User: The target is a type II toxin-antitoxin system RelE/ParE family toxin: MTPHEVYEVLYTESAARDRDRLDPTRRASFEKAIDILAHDPYTALSRPIGAGDQDREIRLTSQIVAEYMVSRGRLLLVVLRVFDDADILLPEG

The starting nanobody, numbered sequentially, is: QLQLVESGGGLVQAGGSMRLSCAASGSISGYFMGWHRQAPGKQRELVAAILDGTTHYDDSVKGRFTISRDNTKNTVYLQMNSLKVEDTAVYYCARWVRRGSLVAEYWGQGTQVTVSS

Predicted complex (target, then binder):
Amino acid sequence: MTPHEVYEVLYTESAARDRDRLDPTRRASFEKAIDILAHDPYTALSRPIGAGDQDREIRLTSQIVAEYMVSRGRLLLVVLRVFDDADILLPEG
Amino acid sequence: QLQLVESGGGLVQAGGSMRLSCAASGSISGYFMGWHRQAPGKQRELVAAILDGTTHYDDSVKGRFTISRDNTKNTVYLQMNSLKVEDTAVYYCARWVRRGSLVAEYWGQGTQVTVSS
């Protein structure tokens, strides 16, 4: 029986650099969204990206995507990458 | 102080295979362990990570690289198959610690992998 649990959010150095490169407004939105994800890391809004269901990807805002690992036994949500889709938009007139 | 020593790098032809090892001077059981790489002029980036039985791979290496660990030997491995020229980099093993966030506290000195066409 698993009581009501909140996963602890941890960032790798690489993910922390990705997060810190976000402008302050987007970073605040990202951090709020991650706190929500920590209450439901297997939300239907995310998808597995590996062989199992614990290596996952989620669109946290209209422009921000995160890759993360879930350790169910340790109640950890480990953020591995954060990327901003706005940075990949091609210039067009 | 924990020491990590990478080995197994070298020159390999494209399409070939190589196995990297990371021997730790202390326990790696229960720690987040990873392989990173740094190509010339680029930032060091995560290639593969393992925590307990859960693994993660960068998209550029999925299906070609496999991370594994042997806790009794305090060793982490990276099996690299179907190597490409763009895999050329210095590969680093790391053990992460929790200091609010996961911080790579212990790094090896790196092992060079060079993939020639």

Advisor: None of these binders has been made or tested, so every structure and binding effect is a prediction.

User: H56Y with L102I in the binder: keep or toss, binding-wise?

Advisor: Toss; predicted binding worsens. In CDR2, H56 hydrogen-bonds to target D55 and rests against D55, E67, M69 and L80, while L102 in CDR3 only grazes the target. The variant cannot be placed reliably, so contacts offer no explanation. The starting design remains the running best.

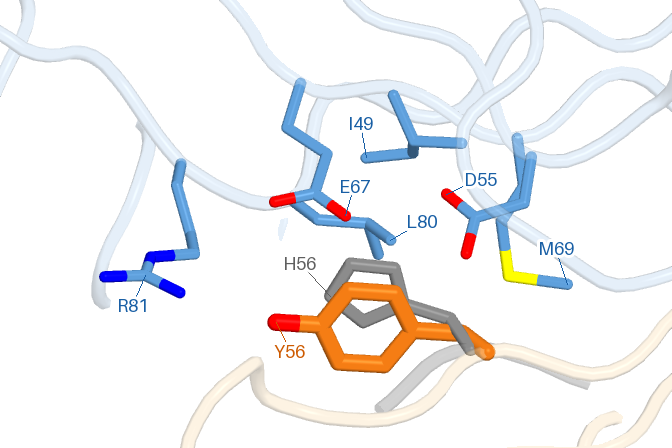
H56Y is shown with target I49, D55, E67, M69, L80 and R81, with the old side chain gray, the new one orange and the target blue. These views use one predicted model apiece and draw its polar contacts as dashes; the discussion ignores those that don't recur across predictions.

User: Is F32L expected to increase affinity?

Advisor: Yes, an increase is expected. In CDR1, F32 contacts target M69 and V78; leucine keeps only M69. Binder L46 loses target L80, but binder T54 and L102 gain hydrogen bonds to the target backbone at V70 and E13. The smaller side chain may let neighboring loops settle closer. This becomes the running best.

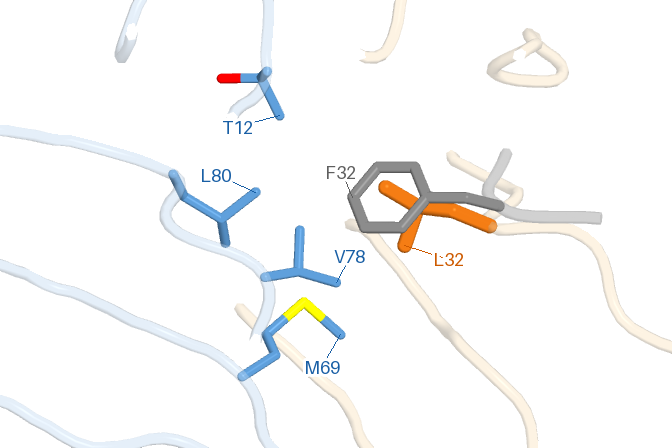
F32L is shown with target T12, M69, V78 and L80.

User: Is binding better after H56Y, S101T and V103L, or not?

Advisor: Better, by prediction, and all three carry forward. Y56 trades the hydrogen bond to target D55 for bonds to E67 and R81. In CDR3, S101 and V103 lean on target E13; afterward, T101 pairs backbones with target Y11, and L103 with Y11 and E13. L103 also packs against target L10, Y11, T12 and V78. This strand-like pairing plausibly helps, though no substitution is isolated.

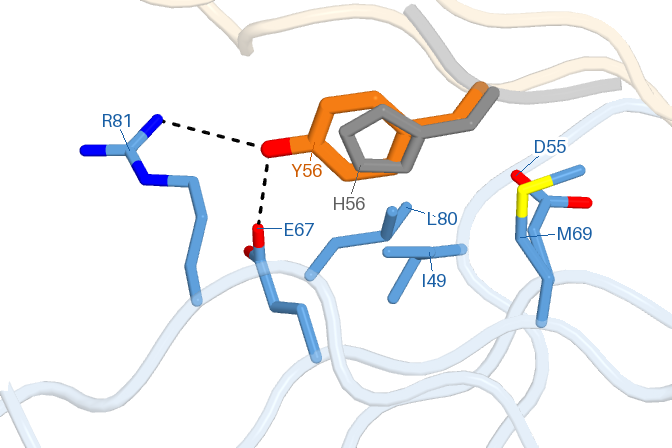
H56Y is shown with target I49, D55, E67, M69, L80 and R81.

User: Will the target be bound less tightly after G30D, R98W and L102I?

Advisor: Yes, far less tightly in the prediction. D30 in CDR1 gains a salt bridge to target R74, and I102 stays against target E13. W98 in CDR3 still touches target L10 but loses arginine's salt bridge to E8, which may cost more than the new bridge repays.

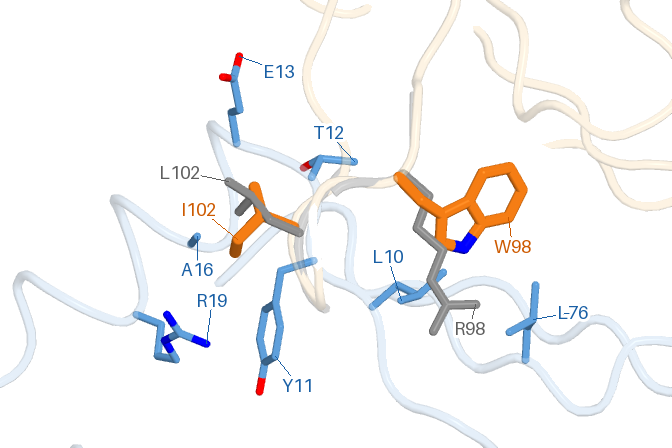
L102I and R98W are shown with target L10, Y11, T12, E13 and A16.

User: Is the L32F, R98H variant worth synthesizing for tighter binding?

Advisor: No, it is predicted to bind far worse, with no dependable bound arrangement. It reverses the favorable F32L, and histidine, shorter and mostly neutral, probably cannot replace arginine opposite target E8. Either could contribute.

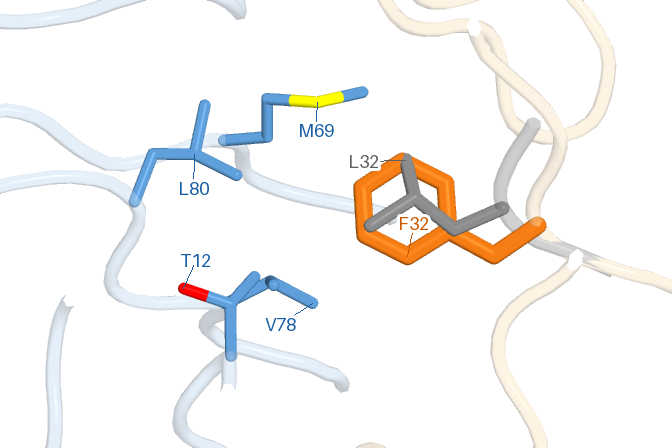
L32F is shown with target T12, M69, V78 and L80.

User: Should T54L and L102K go into affinity maturation?

Advisor: No; they seem to undermine modelled binding. In CDR2, L54 keeps threonine's contacts with target Q54 and M69 and adds S71. K102 moves from target E13 to A16 and approaches R19, where like charges may repel. Binder L32 also loses target M69, and binder L103 loses V78, so the cause is uncertain.

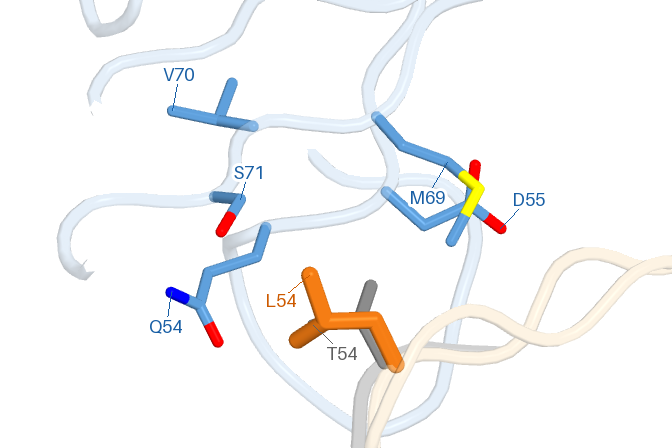
T54L is shown with target Q54, D55, M69, V70 and S71.

User: T55N, Y56R and L103N: keep or toss?

Advisor: Toss; computed binding worsens greatly, and the model finds no trustworthy placement. T55 in CDR2 has little contact to lose, but Y56 covers target I49, M69 and L80, and L103 covers target L10 and V78. Charged or polar replacements probably suit these greasy patches poorly.

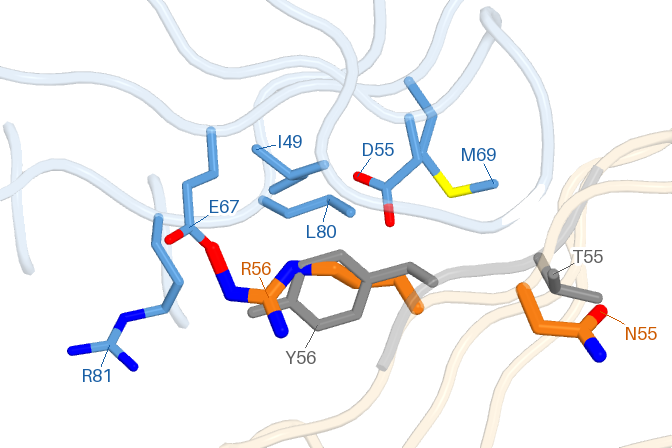
Y56R and T55N are shown with target I49, D55, E67, M69, L80 and R81.

User: Are Y56H and L102V expected to increase affinity?

Advisor: Yes, an increase is expected, making this the running best. The restored histidine gives up hydrogen bonds to target E67 and R81 and regains the one to D55. V102 keeps leucine's contact with target E13 and adds A16, although binder L103 slips off target V78. Valine may fit this helix better, but the round cannot separate the two substitutions.

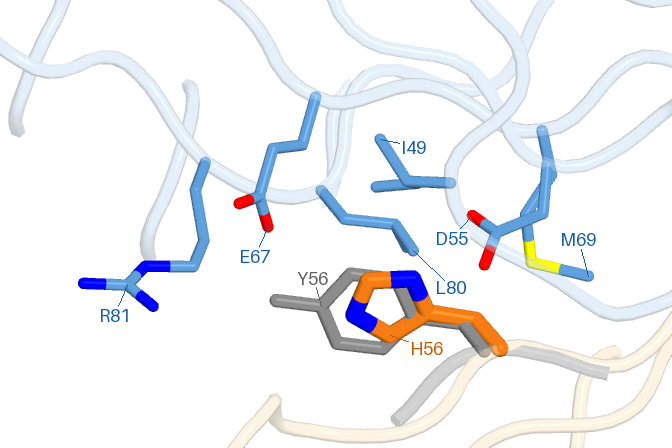
Y56H is shown with target I49, D55, E67, M69, L80 and R81.

User: Is binding better after T55M and Y57R, or not?

Advisor: Not better; it is predicted to be about the same. Before and after, both CDR2 positions only brush target D55, and position 55 also M69, which may explain their tolerance. Binder L51 and D52 pick up target S71 without evident benefit. The running best stands.

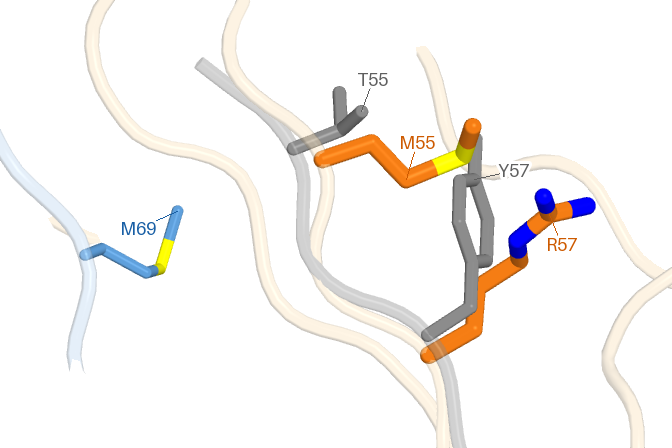
T55M and Y57R are shown with target M69.

User: Will the target be bound less tightly after G30W?

Advisor: No, about equally tightly, as modelled. Glycine hardly reaches target R74, whereas tryptophan lies against it and hydrogen-bonds to it through the backbone. Extra contact with this arginine apparently adds little, and G30 stays.

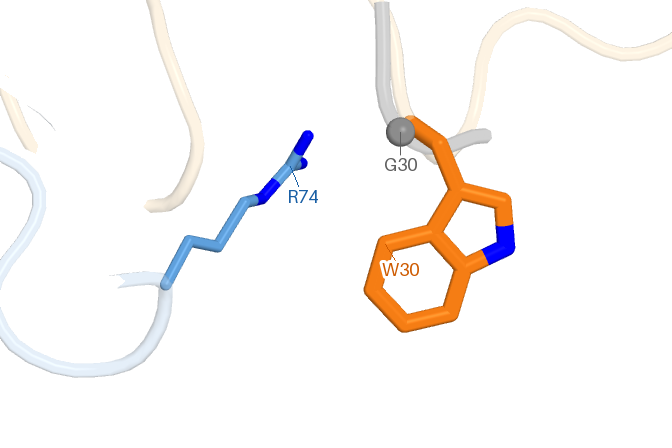
G30W is shown with target R74.

User: Is the G30N, I50M, R98Y variant worth synthesizing?

Advisor: No, it is expected to bind worse. N30 gains a hydrogen bond to target R74, and position 50 in CDR2 still only skims target M69. Y98 retains target L10 but forfeits the E8 salt bridge. Each variant so far that replaces R98 fares worse, suggesting its charge matters, though other substitutions always accompany the change.

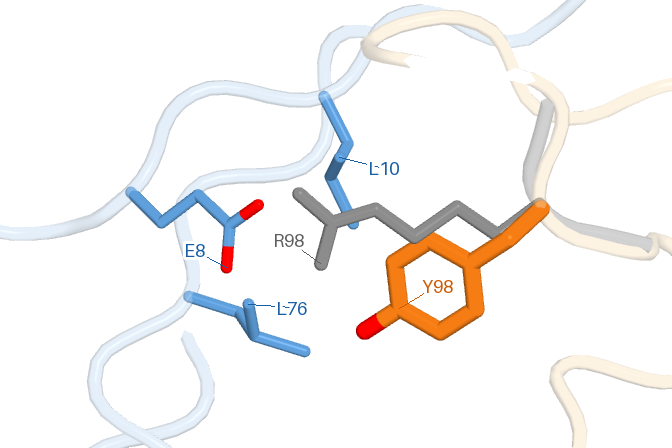
R98Y is shown with target E8, L10 and L76.

User: Should L32M and W96Y go into affinity maturation?

Advisor: Optional; predicted binding seems unaffected, and neither is carried forward. Position 32 shifts from target M69 to V78, while Y96 in CDR3 sits on target T12 as tryptophan does. Binder L103 regains target V78, and binder E105 loses its hydrogen bonds to target S14. These changes may offset one another.

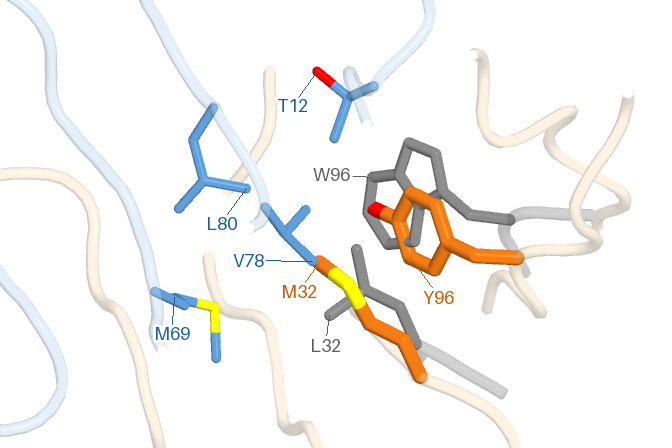
L32M and W96Y are shown with target T12, M69, V78 and L80.

User: I50F: keep or toss?

Advisor: Either; computed binding is essentially unaffected. The larger ring, like isoleucine, scarcely meets target M69, and gains elsewhere, such as a hydrogen bond from binder D52 to target S71, make no clear difference. The running best retains I50.

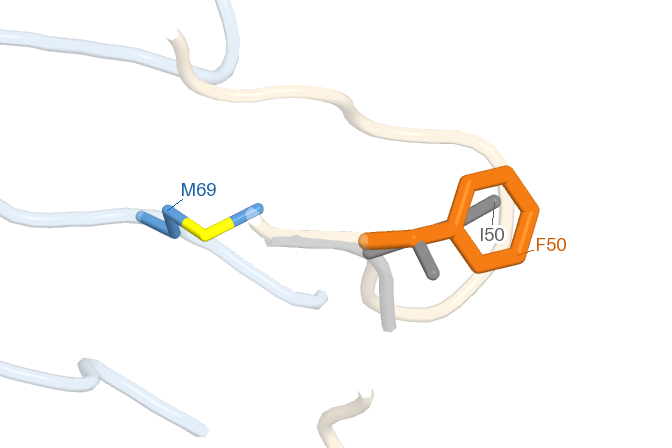
I50F is shown with target M69.

User: Are H56Y, W96Y and L103V expected to increase affinity?

Advisor: No; a large decrease is expected. Y56 again exchanges target D55 for hydrogen bonds to E67 and R81, and Y96 stays on target T12. V103 preserves the backbone pairing but stops packing against target Y11, and binder E105 loses hydrogen bonds to target E13 and S14. Both tyrosines appear in variants that fare well enough, so the shorter valine is a suspect, as is the combination itself.

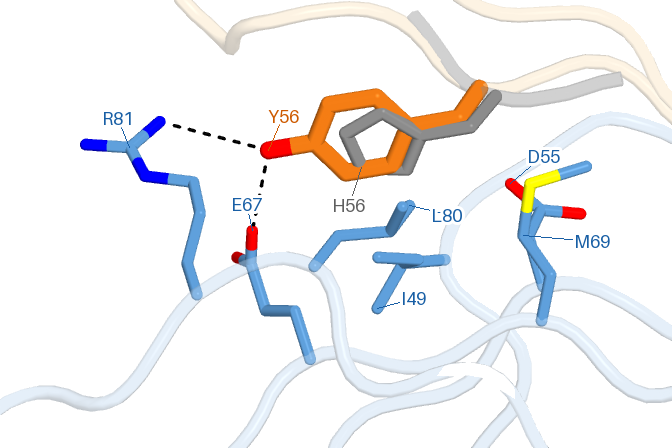
H56Y is shown with target I49, D55, E67, M69, L80 and R81.

User: Is binding better after D52I, or not?

Advisor: Not better; roughly unchanged in the prediction. This CDR2 position swaps a salt bridge with target R74 for packing against it, and the backbone of binder G30 gains a hydrogen bond to the same arginine. The bridge seems replaceable, perhaps because arginine also offers a nonpolar stem. D52 stays.

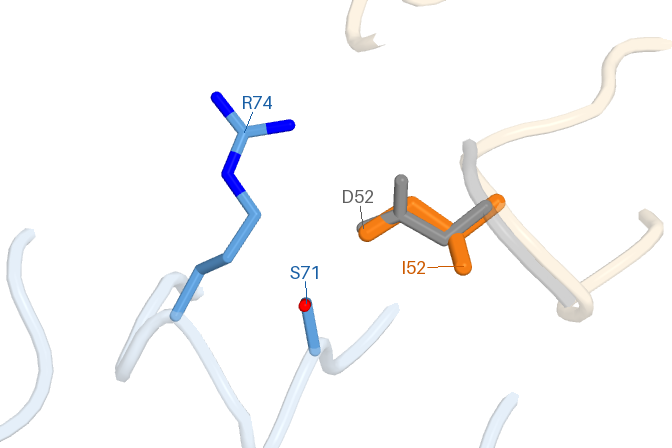
D52I is shown with target S71 and R74.

User: Will the target be bound less tightly after L32G and D52T?

Advisor: Yes, less tightly, according to the prediction. Glycine loses leucine's contact with target M69, and T52 loses the salt bridge, only grazing target S71 and R74. Binder W96 gains target V78 and L80, but L103 stops packing on target Y11, and E105 loses bonds to the target backbone. Since D52I is tolerated, a gap at position 32 is the likelier cause, although threonine also lacks isoleucine's packing.

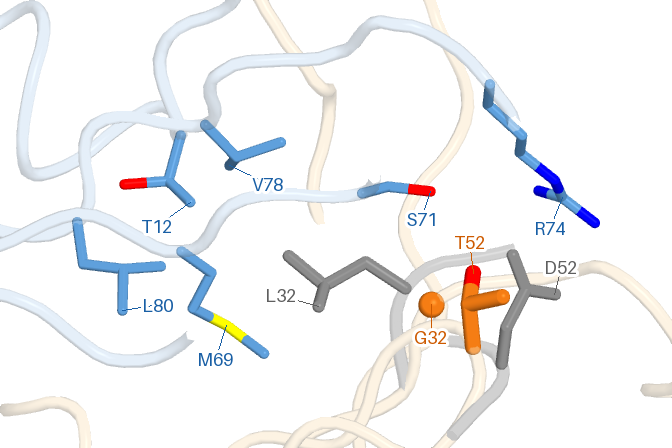
D52T and L32G are shown with target T12, M69, S71, R74, V78 and L80.

User: Which design is best overall?

Advisor: The one from the Y56H and L102V round, which is predicted to bind far better than the start. Its net substitutions are F32L, S101T, L102V and V103L: QLQLVESGGGLVQAGGSMRLSCAASGSISGYLMGWHRQAPGKQRELVAAILDGTTHYDDSVKGRFTISRDNTKNTVYLQMNSLKVEDTAVYYCARWVRRGTVLAEYWGQGTQVTVSS

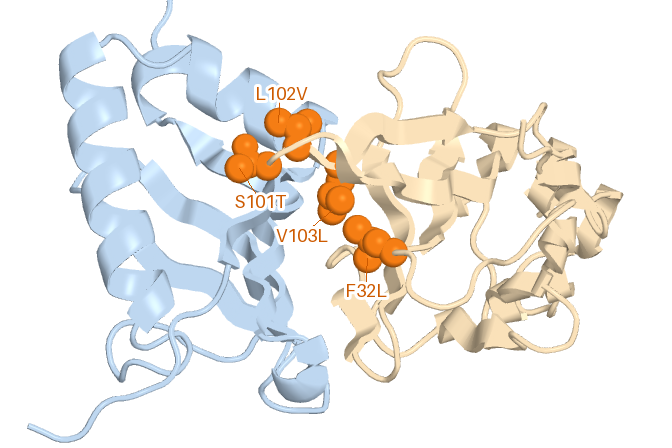
The final complex is shown with the target pale blue, the binder pale orange and side chains that differ from the start as orange spheres.

User: What does this target want from a binder?

Advisor: The predictions favor a CDR3 whose backbone pairs with target Y11 and E13 through T101 and L103. Leucine at 103 covers target L10 to T12, a compact nonpolar residue at 102 meets target E13 and A16, and E105 hydrogen-bonds to target E13 and S14. Alongside, they favor arginine at 98 opposite target E8, with an aromatic at 96 on target T12.

Around target M69, they favor a medium nonpolar side chain at binder position 32, with T54 nearby and H56 bonding to target D55; tyrosine can also serve at 56. Binder D58 pairs with target R81, and binder K62 bonds to the backbone of target I49, but neither is varied.

The predictions argue against phenylalanine or glycine at 32, replacing R98, arginine at 56, lysine at 102, and a shorter or polar residue at 103, though most of this evidence comes from combined substitutions. Changes at binder positions 30, 50, 52, 55 and 57 bring no predicted gain.